# Redesigning a minibinder against rubrerythrin

The target is bacterial rubrerythrin: MEKSVKGTKTEKNLLASFAGESQARNRYTYFASVAKKAGFEQIAAIFLETAENEKEHAKRFFKFLEGGDLEITAAYPAGTIGDTGANLGAAATGENLRMD

The starting minibinder is: SLEEVKRRVEEIFEKLRDAARNNPAALKAILDELRKLIADNLTGGVRRMALKVAGALEEFLEENRNKPDAEEKLAVYRKFVIIIVEKNQ

Predicted complex (target, then binder):
Amino acid sequence: MEKSVKGTKTEKNLLASFAGESQARNRYTYFASVAKKAGFEQIAAIFLETAENEKEHAKRFFKFLEGGDLEITAAYPAGTIGDTGANLGAAATGENLRMD
Amino acid sequence: SLEEVKRRVEEIFEKLRDAARNNPAALKAILDELRKLIADNLTGGVRRMALKVAGALEEFLEENRNKPDAEEKLAVYRKFVIIIVEKNQ
């Protein structure tokens, strides 16, 4: 990195983005489990692929950070795990909001 | 309008249900109607996800249309499409 992000709004935004991708990754693995148990193997595969992509996105944001602890305030989905149709809807909406 | 798009979604899924039972040769064309509806009414990441799910629906019908729970599972795909159309207005 040519220029430090330390102490900047960008540093806080990077950490918030890392957290956002990290929570999405986790939620998609939960949705995959529901889909698999319900017999939607093709949908479970979509959720796992998406979770893997979010993991890689999170890593990309994290690599810009320079260490130390940082306090941030952000809003993320506080649940829920529903049926597979509802989970697909939540995932699709989240993808649009985090889209790059 | 939103009500028109939702009505079209219901129509497409009724056609899928009927064709899965009675005319499987028609399924490809009906799925293409769904893909067009997705492309015309959604954008960005929502569109990409919806098109992946349409592919999953196609594979599901190819493998499972004759199974006892096929209609119940088809309804899950319908619910997804309705939700994303409603949420992205």

Every structure and binding effect described here comes from computation, and none has been measured.

## Arg78Lys

The first mutant carries Arg78Lys in the binder's helix 4 and is predicted to bind about as well as the starting design. Neither side chain keeps up a contact with the target, and both are positively charged, so the interface probably sees little difference. The starting design remains the template, meaning the best design so far and the one on which the next mutant is built.

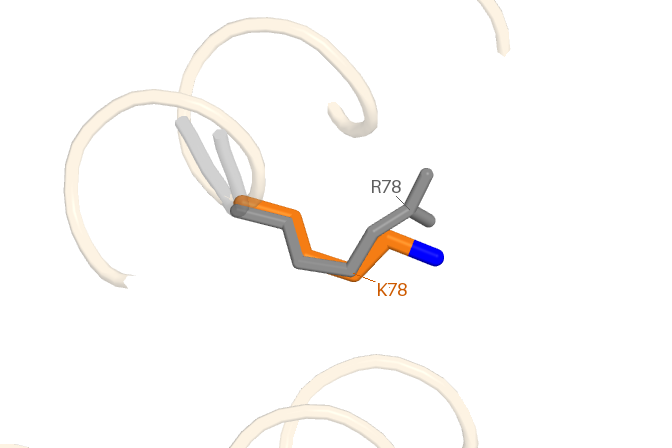
Arg78Lys, with no target residue near enough to draw; close-ups show the old side chain in gray, the new one in orange and any target residues in blue. The close-ups each come from a single predicted structure, whose polar contacts are dashed; some don't hold up in repeat predictions, and the text doesn't count them.

## Arg48Ile and Lys79Ala

With Arg48Ile in helix 3 and Lys79Ala in helix 4, the mutant is predicted to bind more weakly. In the template, Arg48 rests against target Met99 and Lys79 forms a salt bridge with target Asp83. The shorter, uncharged replacements keep neither interaction, and binder Val76 also leaves target Thr84. Any of these losses could contribute, and the pair is dropped.

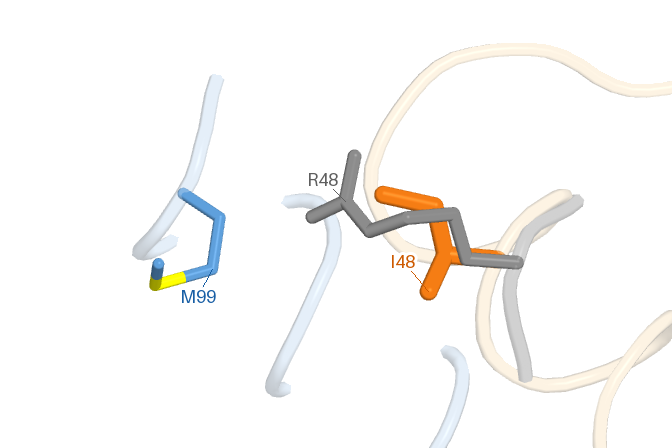
Arg48Ile beside target Met99.

## Glu63Asp

Glu63Asp, in helix 3, is predicted to be tolerated, with no real gain or loss. Glu63 hydrogen-bonds to target Gln42, whereas aspartate, with the same charge but one methylene fewer, only grazes it. Binder Arg48 also loses touch with target Met99. Apparently this template can spare both contacts, and it stays as it is.

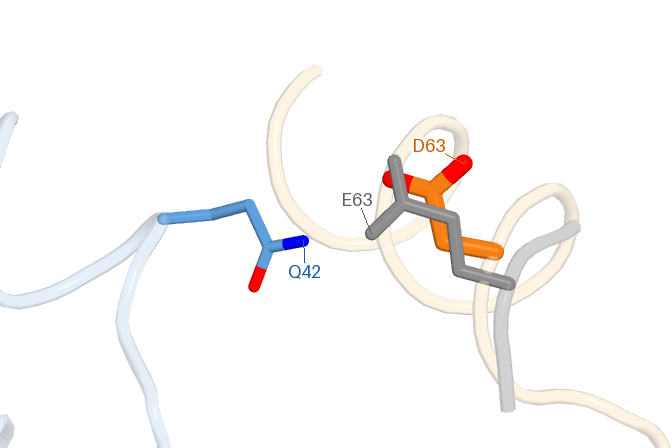
Glu63Asp beside target Gln42.

## Phe80Asp

The Phe80Asp mutant is predicted to bind far worse. In the template, this helix 4 ring lies against target Leu88 and Gly89. The mutant docks differently, with Asp80 among target Phe40, Gln42 and Ile43 and hydrogen-bonded to the Gln42 backbone. A small, charged group is costly to bury against nonpolar surface, which may explain why the original arrangement is lost. Phe80 is retained.

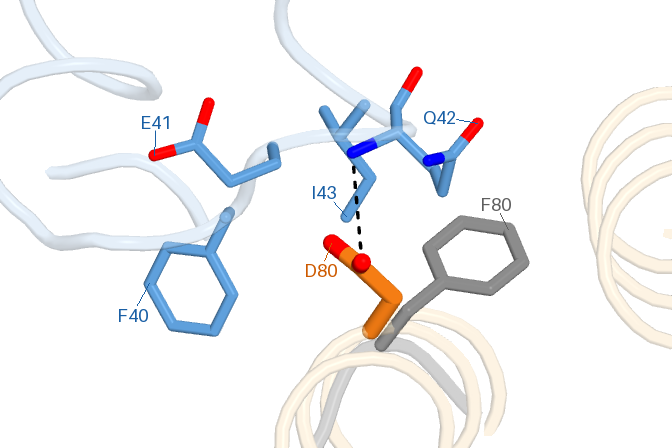
Phe80Asp near target Phe40, Glu41, Gln42 and Ile43, with the old binder laid onto the new pose.

## Ala56Lys, Glu59Gln and Phe80Asn

Combining Ala56Lys and Glu59Gln in helix 3 with Phe80Asn puts the mutant far behind in the prediction. Again the binder docks differently. Ala56 and Glu59 had both touched target Gln42; now Lys56 meets target Ile46 and forms a salt bridge with target Glu49, while Gln59 has no lasting partner. Asn80 settles much as Asp80 did, hydrogen-bonding to the backbone of target Gln42 and Ile43.

The resemblance makes the missing ring a suspect, though the other replacements may share the blame. New polar bonds evidently need not mean a better design, and the template is unchanged.

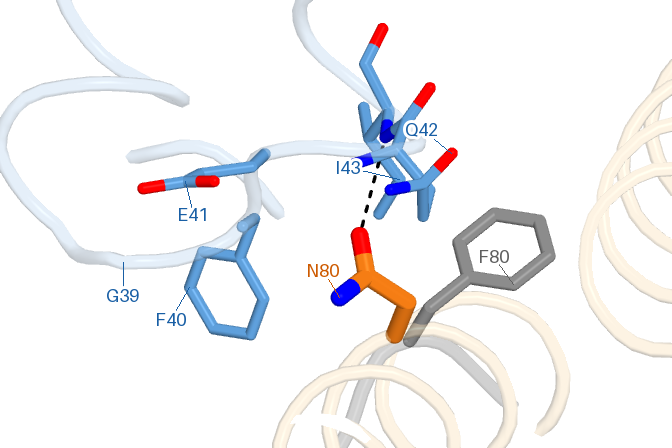
Phe80Asn near target Gly39, Phe40, Glu41, Gln42 and Ile43, with the old binder laid onto the new pose.

## Tyr77Met and Gln89Glu

A mutant with Tyr77Met in helix 4 and Gln89Glu at the binder's C-terminus is predicted to bind more tightly. Flexible, nonpolar methionine covers the same target residues as tyrosine, Phe40 and Ile43, and residue 89 has no regular partner in either form.

The contacts change elsewhere. Binder Met49 gains target Leu88, and binder Lys52 lies along target Ile46 and hydrogen-bonds to Thr50. Meanwhile binder Val46, Val53 and Lys73 let go of target Asn96, Leu88 and Gly39, respectively. The helices may be seated better, but neither replacement can be credited alone. This mutant becomes the template.

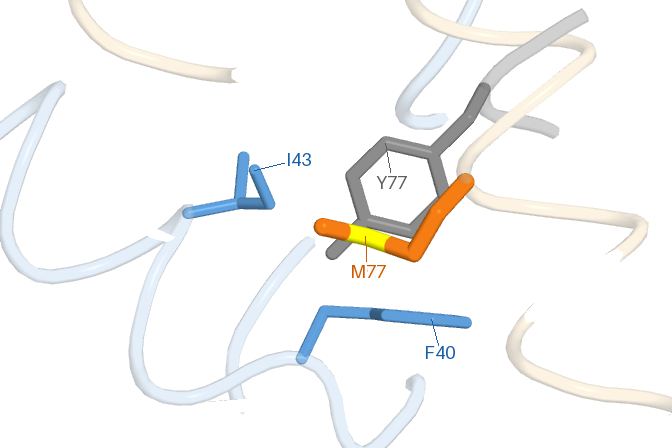
Tyr77Met beside target Phe40 and Ile43.

## Asn64Glu

Asn64Glu, in helix 3, is predicted to be advantageous. Asn64 has no consistent target contact, but the longer glutamate hydrogen-bonds to target Gln42, whose amide is a natural donor to a carboxylate. Binder Val53 regains target Leu88 and binder Ala56 picks up target Ile46, while binder Glu59 slips away from Gln42. The new bond plausibly helps settle the helix against the target. Glu64 joins the template.

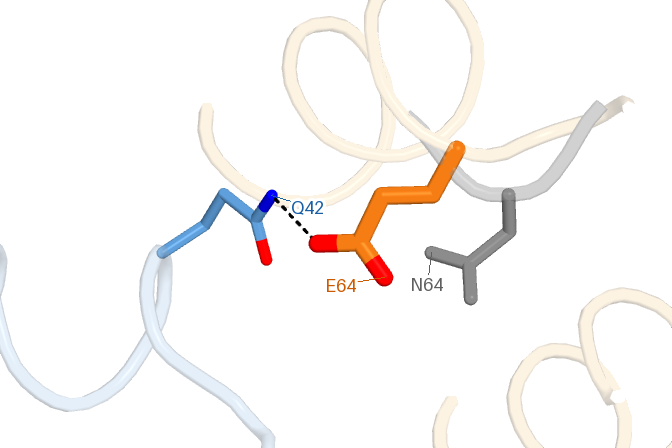
Asn64Glu beside target Gln42.

## Ala56Leu

Ala56Leu is predicted to be severely damaging. The alanine's methyl group sits against target Gln42 and Ile46, and with leucine there the prediction finds no reliable placement for the binder. Although leucine suits a nonpolar neighbor such as Ile46 chemically, the likely problem is space: where a helix approaches this closely, extra bulk can hold the surfaces apart. The template keeps Ala56.

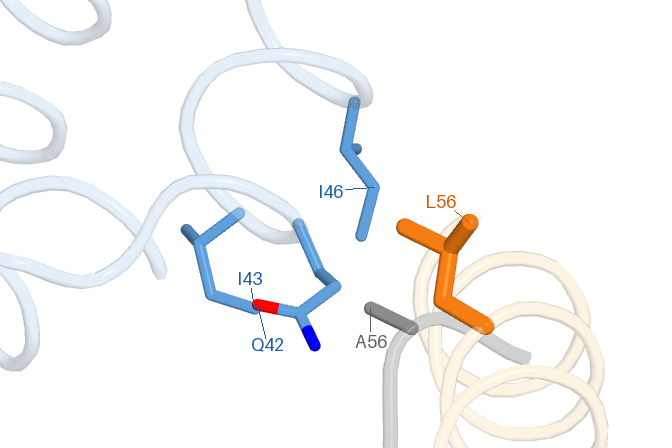
Ala56Leu with target Gln42, Ile43 and Ile46.

## Lys73Ser and Phe80Leu

Together, Lys73Ser and Phe80Leu in helix 4 are predicted to make binding much weaker. In the template, Lys73 lies against target Phe40 and hydrogen-bonds to the backbone of target Gly39. Phe80 now occupies a patch formed by target Phe40, Ile43, Thr84, Gly85 and Leu88.

The mutant yields no trustworthy bound structure, so its contacts cannot be read. Serine lacks lysine's reach and leucine lacks the ring's broad face; either could matter, and both are discarded.

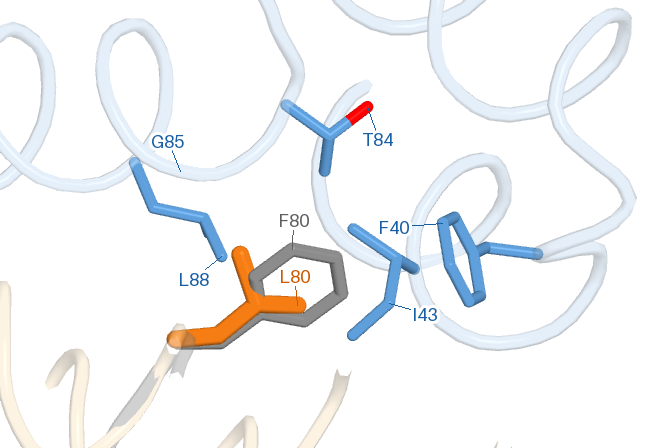
Phe80Leu with target Phe40, Ile43, Thr84, Gly85 and Leu88.

## Glu59Ser

Predicted binding is essentially unchanged by Glu59Ser. In this template Glu59 only brushes target Gln42, and serine does the same. Since both length and negative charge can go without consequence, the glutamate seems to contribute little. The replacement is not carried forward.

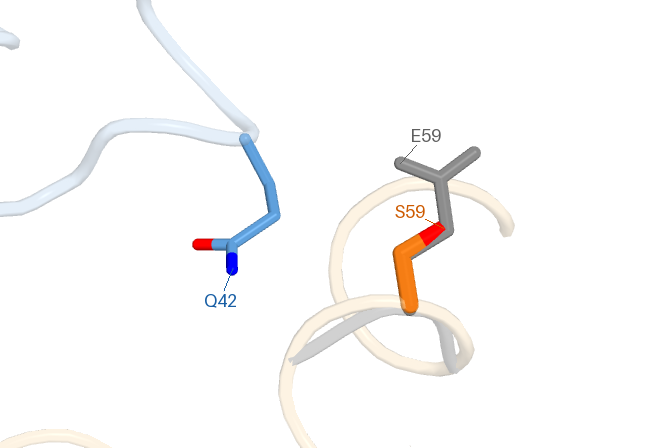
Glu59Ser beside target Gln42.

## Val46Ile and Arg48His

The helix 3 pair Val46Ile and Arg48His comes out level with the template in the prediction. Binder Ile46 makes fuller contact with target Ala92 and Asn96 than valine did. His48 leans on target Met99, replacing Arg48's hydrogen bond to the backbone of target Glu95, and binder Met49 loses target Leu88. The gains and losses may cancel, or this end of the interface may simply be forgiving. The template stands.

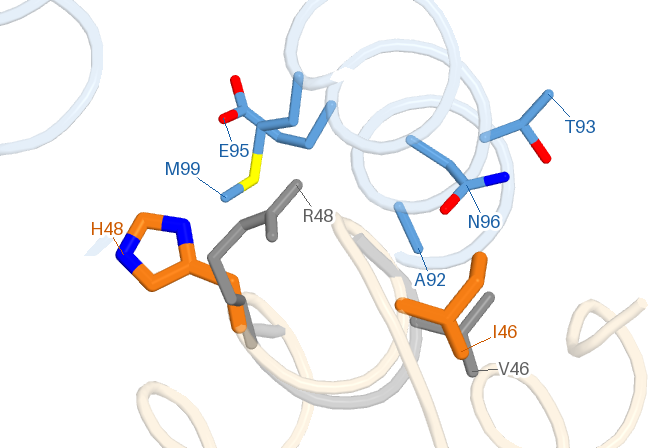
Val46Ile and Arg48His with target Ala92, Thr93, Glu95, Asn96 and Met99.

## Met49Val, Glu59Ser and Phe60Asp

This mutant brings Met49Val, Glu59Ser and Phe60Asp into helix 3 and is predicted to bind much more weakly. Met49 spans target Leu88, Ala91 and Ala92, but valine reaches only Ala92. Phe60 lies against target Gln42, which Asp60 hardly meets, and residue 59 remains marginal.

The binder shifts, separating its Val53 and Ala56 from target Ile43 and Gln42. Its Lys52 trades target Thr50 for a salt bridge with Glu49, and helix 4 gains contacts with target Asp83 and Thr84. Because Glu59Ser was neutral alone, suspicion falls on the loss of nonpolar surface at 49, 60 or both. Nothing is kept.

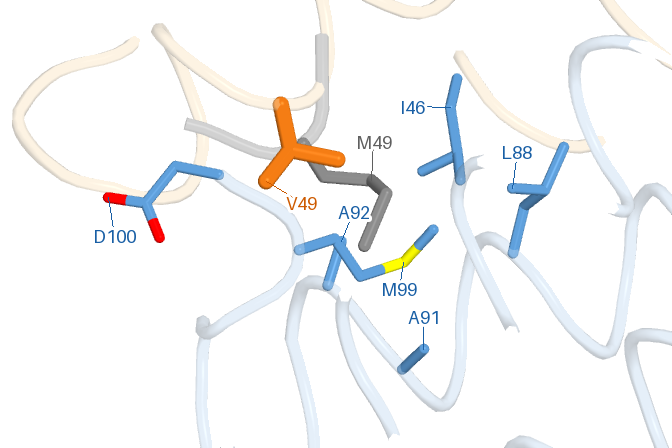
Met49Val with target Ile46, Leu88, Ala91, Ala92, Met99 and Asp100.

## Phe60Trp, Lys73Glu and Val76Ile

The prediction places the combination of Phe60Trp, Lys73Glu and Val76Ile far behind the template. Despite its size, Trp60 makes less contact with target Gln42 than phenylalanine did. Glu73 loses target Gly39 and Phe40, consistent with a carboxylate's inability to donate a hydrogen bond to a backbone carbonyl. Ile76 touches target Phe40 as valine did.

Elsewhere, binder Val53 leaves target Ile43 and Leu88, and binder Glu64 loses its bond to Gln42. A new salt bridge from binder Arg48 to target Glu95 apparently cannot compensate. The replacements' shares are unresolved, and all are dropped.

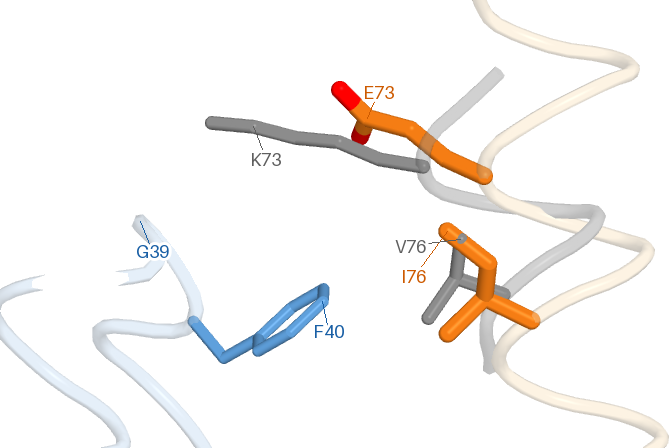
Lys73Glu and Val76Ile with target Gly39 and Phe40.

## Thr43Arg and Ala56Tyr

Pairing Thr43Arg, in a binder loop, with Ala56Tyr gives far worse predicted binding. Residue 43 only skims target Asn96 before and after. Tyr56 touches target Gln42 and Ile43 but gives up Ile46. Binder Val53 also loses target Ile43, and the hydrogen bonds from binder Glu63 to target Gln42 and from binder Lys73 to target Gly39 disappear. A bulky ring wedging the surfaces apart would fit both these losses and the Ala56Leu result. The template does not change.

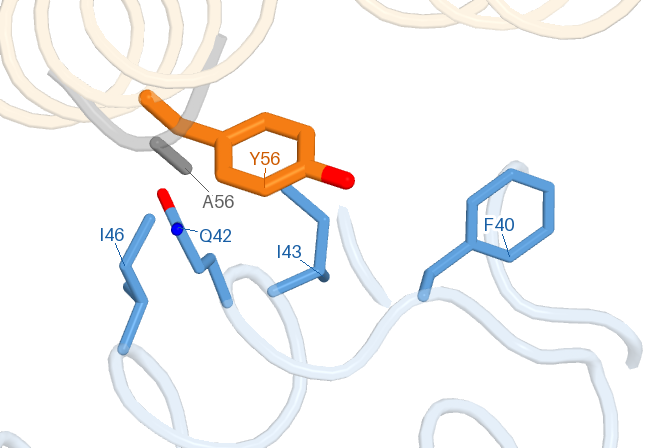
Ala56Tyr with target Phe40, Gln42, Ile43 and Ile46.

## Gly45Leu, Met49Trp and Ala56Gln

Gly45Leu, Met49Trp and Ala56Gln, all enlargements in helix 3, are together predicted to be highly damaging. Leu45 touches target Glu95, but the backbone hydrogen bond from Gly45 to target Asn96 is gone. Trp49 keeps target Leu88 and Ala91, gives up Ala92 and spreads onto target Ile46, Phe47 and Thr50. Gln56 keeps alanine's partners, target Gln42 and Ile46.

Along the helix, however, binder Lys52, Val53 and Glu63 lose their links to target Thr50, Leu88 and Gln42. Larger side chains may gain local contact while spoiling the overall fit, though no single culprit is established. The mutant is set aside.

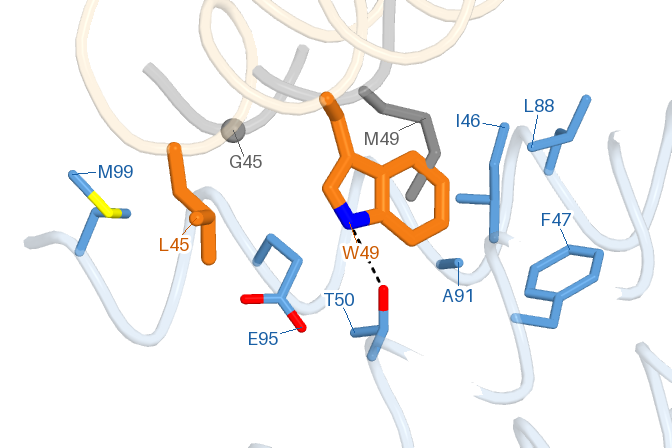
Met49Trp and Gly45Leu with target Ile46, Phe47, Thr50, Leu88, Ala91, Glu95 and Met99.

## Lys52Leu, Glu59Arg and Met77Tyr

With Lys52Leu, Glu59Arg and Met77Tyr, the mutant comes out ahead in the prediction. Leu52 forgoes lysine's hydrogen bond to target Thr50 but offers target Ile46 a fully nonpolar partner. Where Glu59 was marginal, Arg59 lies along target Gln42 and forms a salt bridge with target Glu49. Tyr77 restores the starting residue, still against target Phe40 and Ile43, and binder Ala56 gains Ile43.

Matching nonpolar surface at 52 and opposite charges at 59 are both plausible sources of the gain, but they are not separated here. All three replacements enter the template.

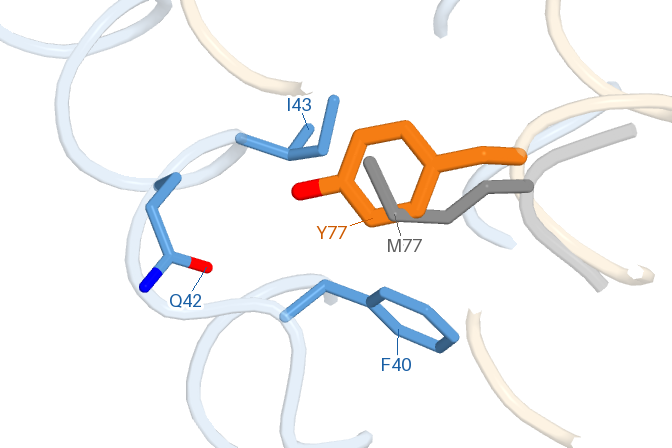
Met77Tyr with target Phe40, Gln42 and Ile43.

## Ala20Leu and Ala29Pro

Ala20Leu in helix 1 and Ala29Pro in helix 2 make no appreciable difference to predicted binding. Neither position engages the target before or after. Proline can disrupt a helix, so this result should not be read as a guarantee about the binder's stability. Both alanines stay.

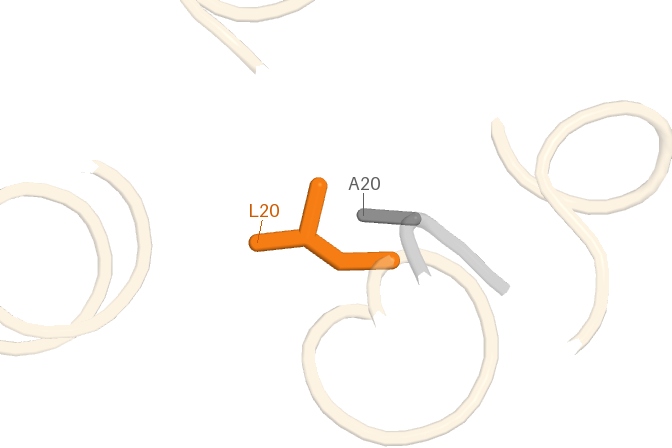
Ala20Leu, with no target residue close enough to draw.

## Arg59Thr and Phe60Thr

The double mutant Arg59Thr and Phe60Thr is predicted to bind worse. Thr59 still meets target Gln42 but cannot form the salt bridge with target Glu49, and Thr60 retains little of the ring's contact with Gln42. Binder Glu63 and Glu64 both lose their hydrogen bonds to Gln42, and binder Ala56 leaves target Ile43, although the backbone of binder Val46 gains a bond to target Asn96. The residues around Gln42 seem to support one another. The template is retained.

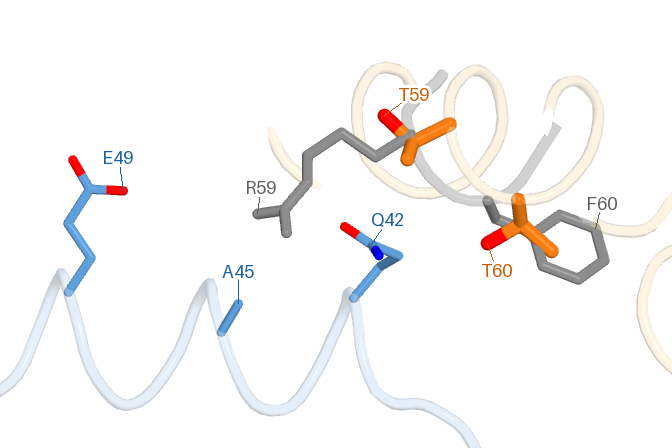
Arg59Thr and Phe60Thr with target Gln42, Ala45 and Glu49.

## Leu52Ile and Arg59Thr

Leu52Ile with Arg59Thr is predicted to bind more weakly than the template. Ile52 touches target Ile46 just as leucine does, while Thr59 keeps target Gln42 but loses the salt bridge to target Glu49. Binder Ala56 parts from target Ile43, and binder Arg48 gains a salt bridge with target Glu95.

Both Thr59 mutants fall behind, which supports a role for Arg59, although neither isolates it and isoleucine's different branching could also matter. These replacements are not adopted.

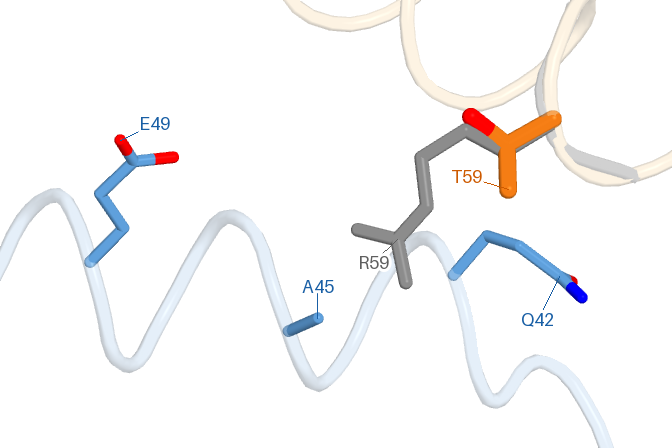
Arg59Thr with target Gln42, Ala45 and Glu49.

## The final design

The best design overall is the template made with Lys52Leu, Glu59Arg and Met77Tyr: SLEEVKRRVEEIFEKLRDAARNNPAALKAILDELRKLIADNLTGGVRRMALLVAGALERFLEEERNKPDAEEKLAVYRKFVIIIVEKNE

It differs from the start by Lys52Leu, Glu59Arg, Asn64Glu and Gln89Glu, since position 77 has returned to tyrosine. It is predicted to bind far better than the starting design, with a confidently modelled interface.

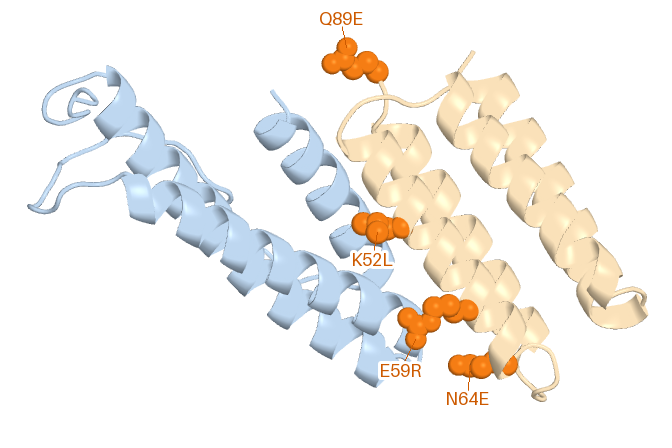
The final complex, with the target in pale blue, the binder in pale orange and the side chains that differ from the start as orange spheres.

## What this target wants from a binder

The predictions favor close nonpolar contact from binder helices 3 and 4. Phe80 covers target Phe40, Ile43, Thr84, Gly85 and Leu88, and every mutant lacking that ring falls far behind. Around it, binder Val76 and Tyr77 meet target Phe40, while binder Ile83, Ile84 and Lys87 meet target Gly85, Leu88 and Gly89. Position 77 accepts methionine as well as tyrosine. In helix 3, the favored residues are Met49 against target Leu88, Ala91 and Ala92, Leu52 against target Ile46, and Val53 against target Ile43 and Leu88. Position 56 appears to need alanine's small size.

The favored polar residues have enough reach to meet specific partners. Binder Glu63 and Glu64 hydrogen-bond to target Gln42, with Phe60 alongside, and Glu64 is the one gain demonstrated by a single replacement in these predictions. Binder Arg59 pairing with target Glu49, and binder Lys73 bonding to the target Gly39 backbone, are supported only by combined replacements.

The predictions argue most clearly against bulk at binder position 56 and a small polar residue at 80. They also caution, less directly, against resizing Met49 or Phe60 or removing Lys73. A new salt bridge or a larger side chain is unlikely to improve predicted binding if it disturbs the close fit around target Gln42, Ile43 and Leu88.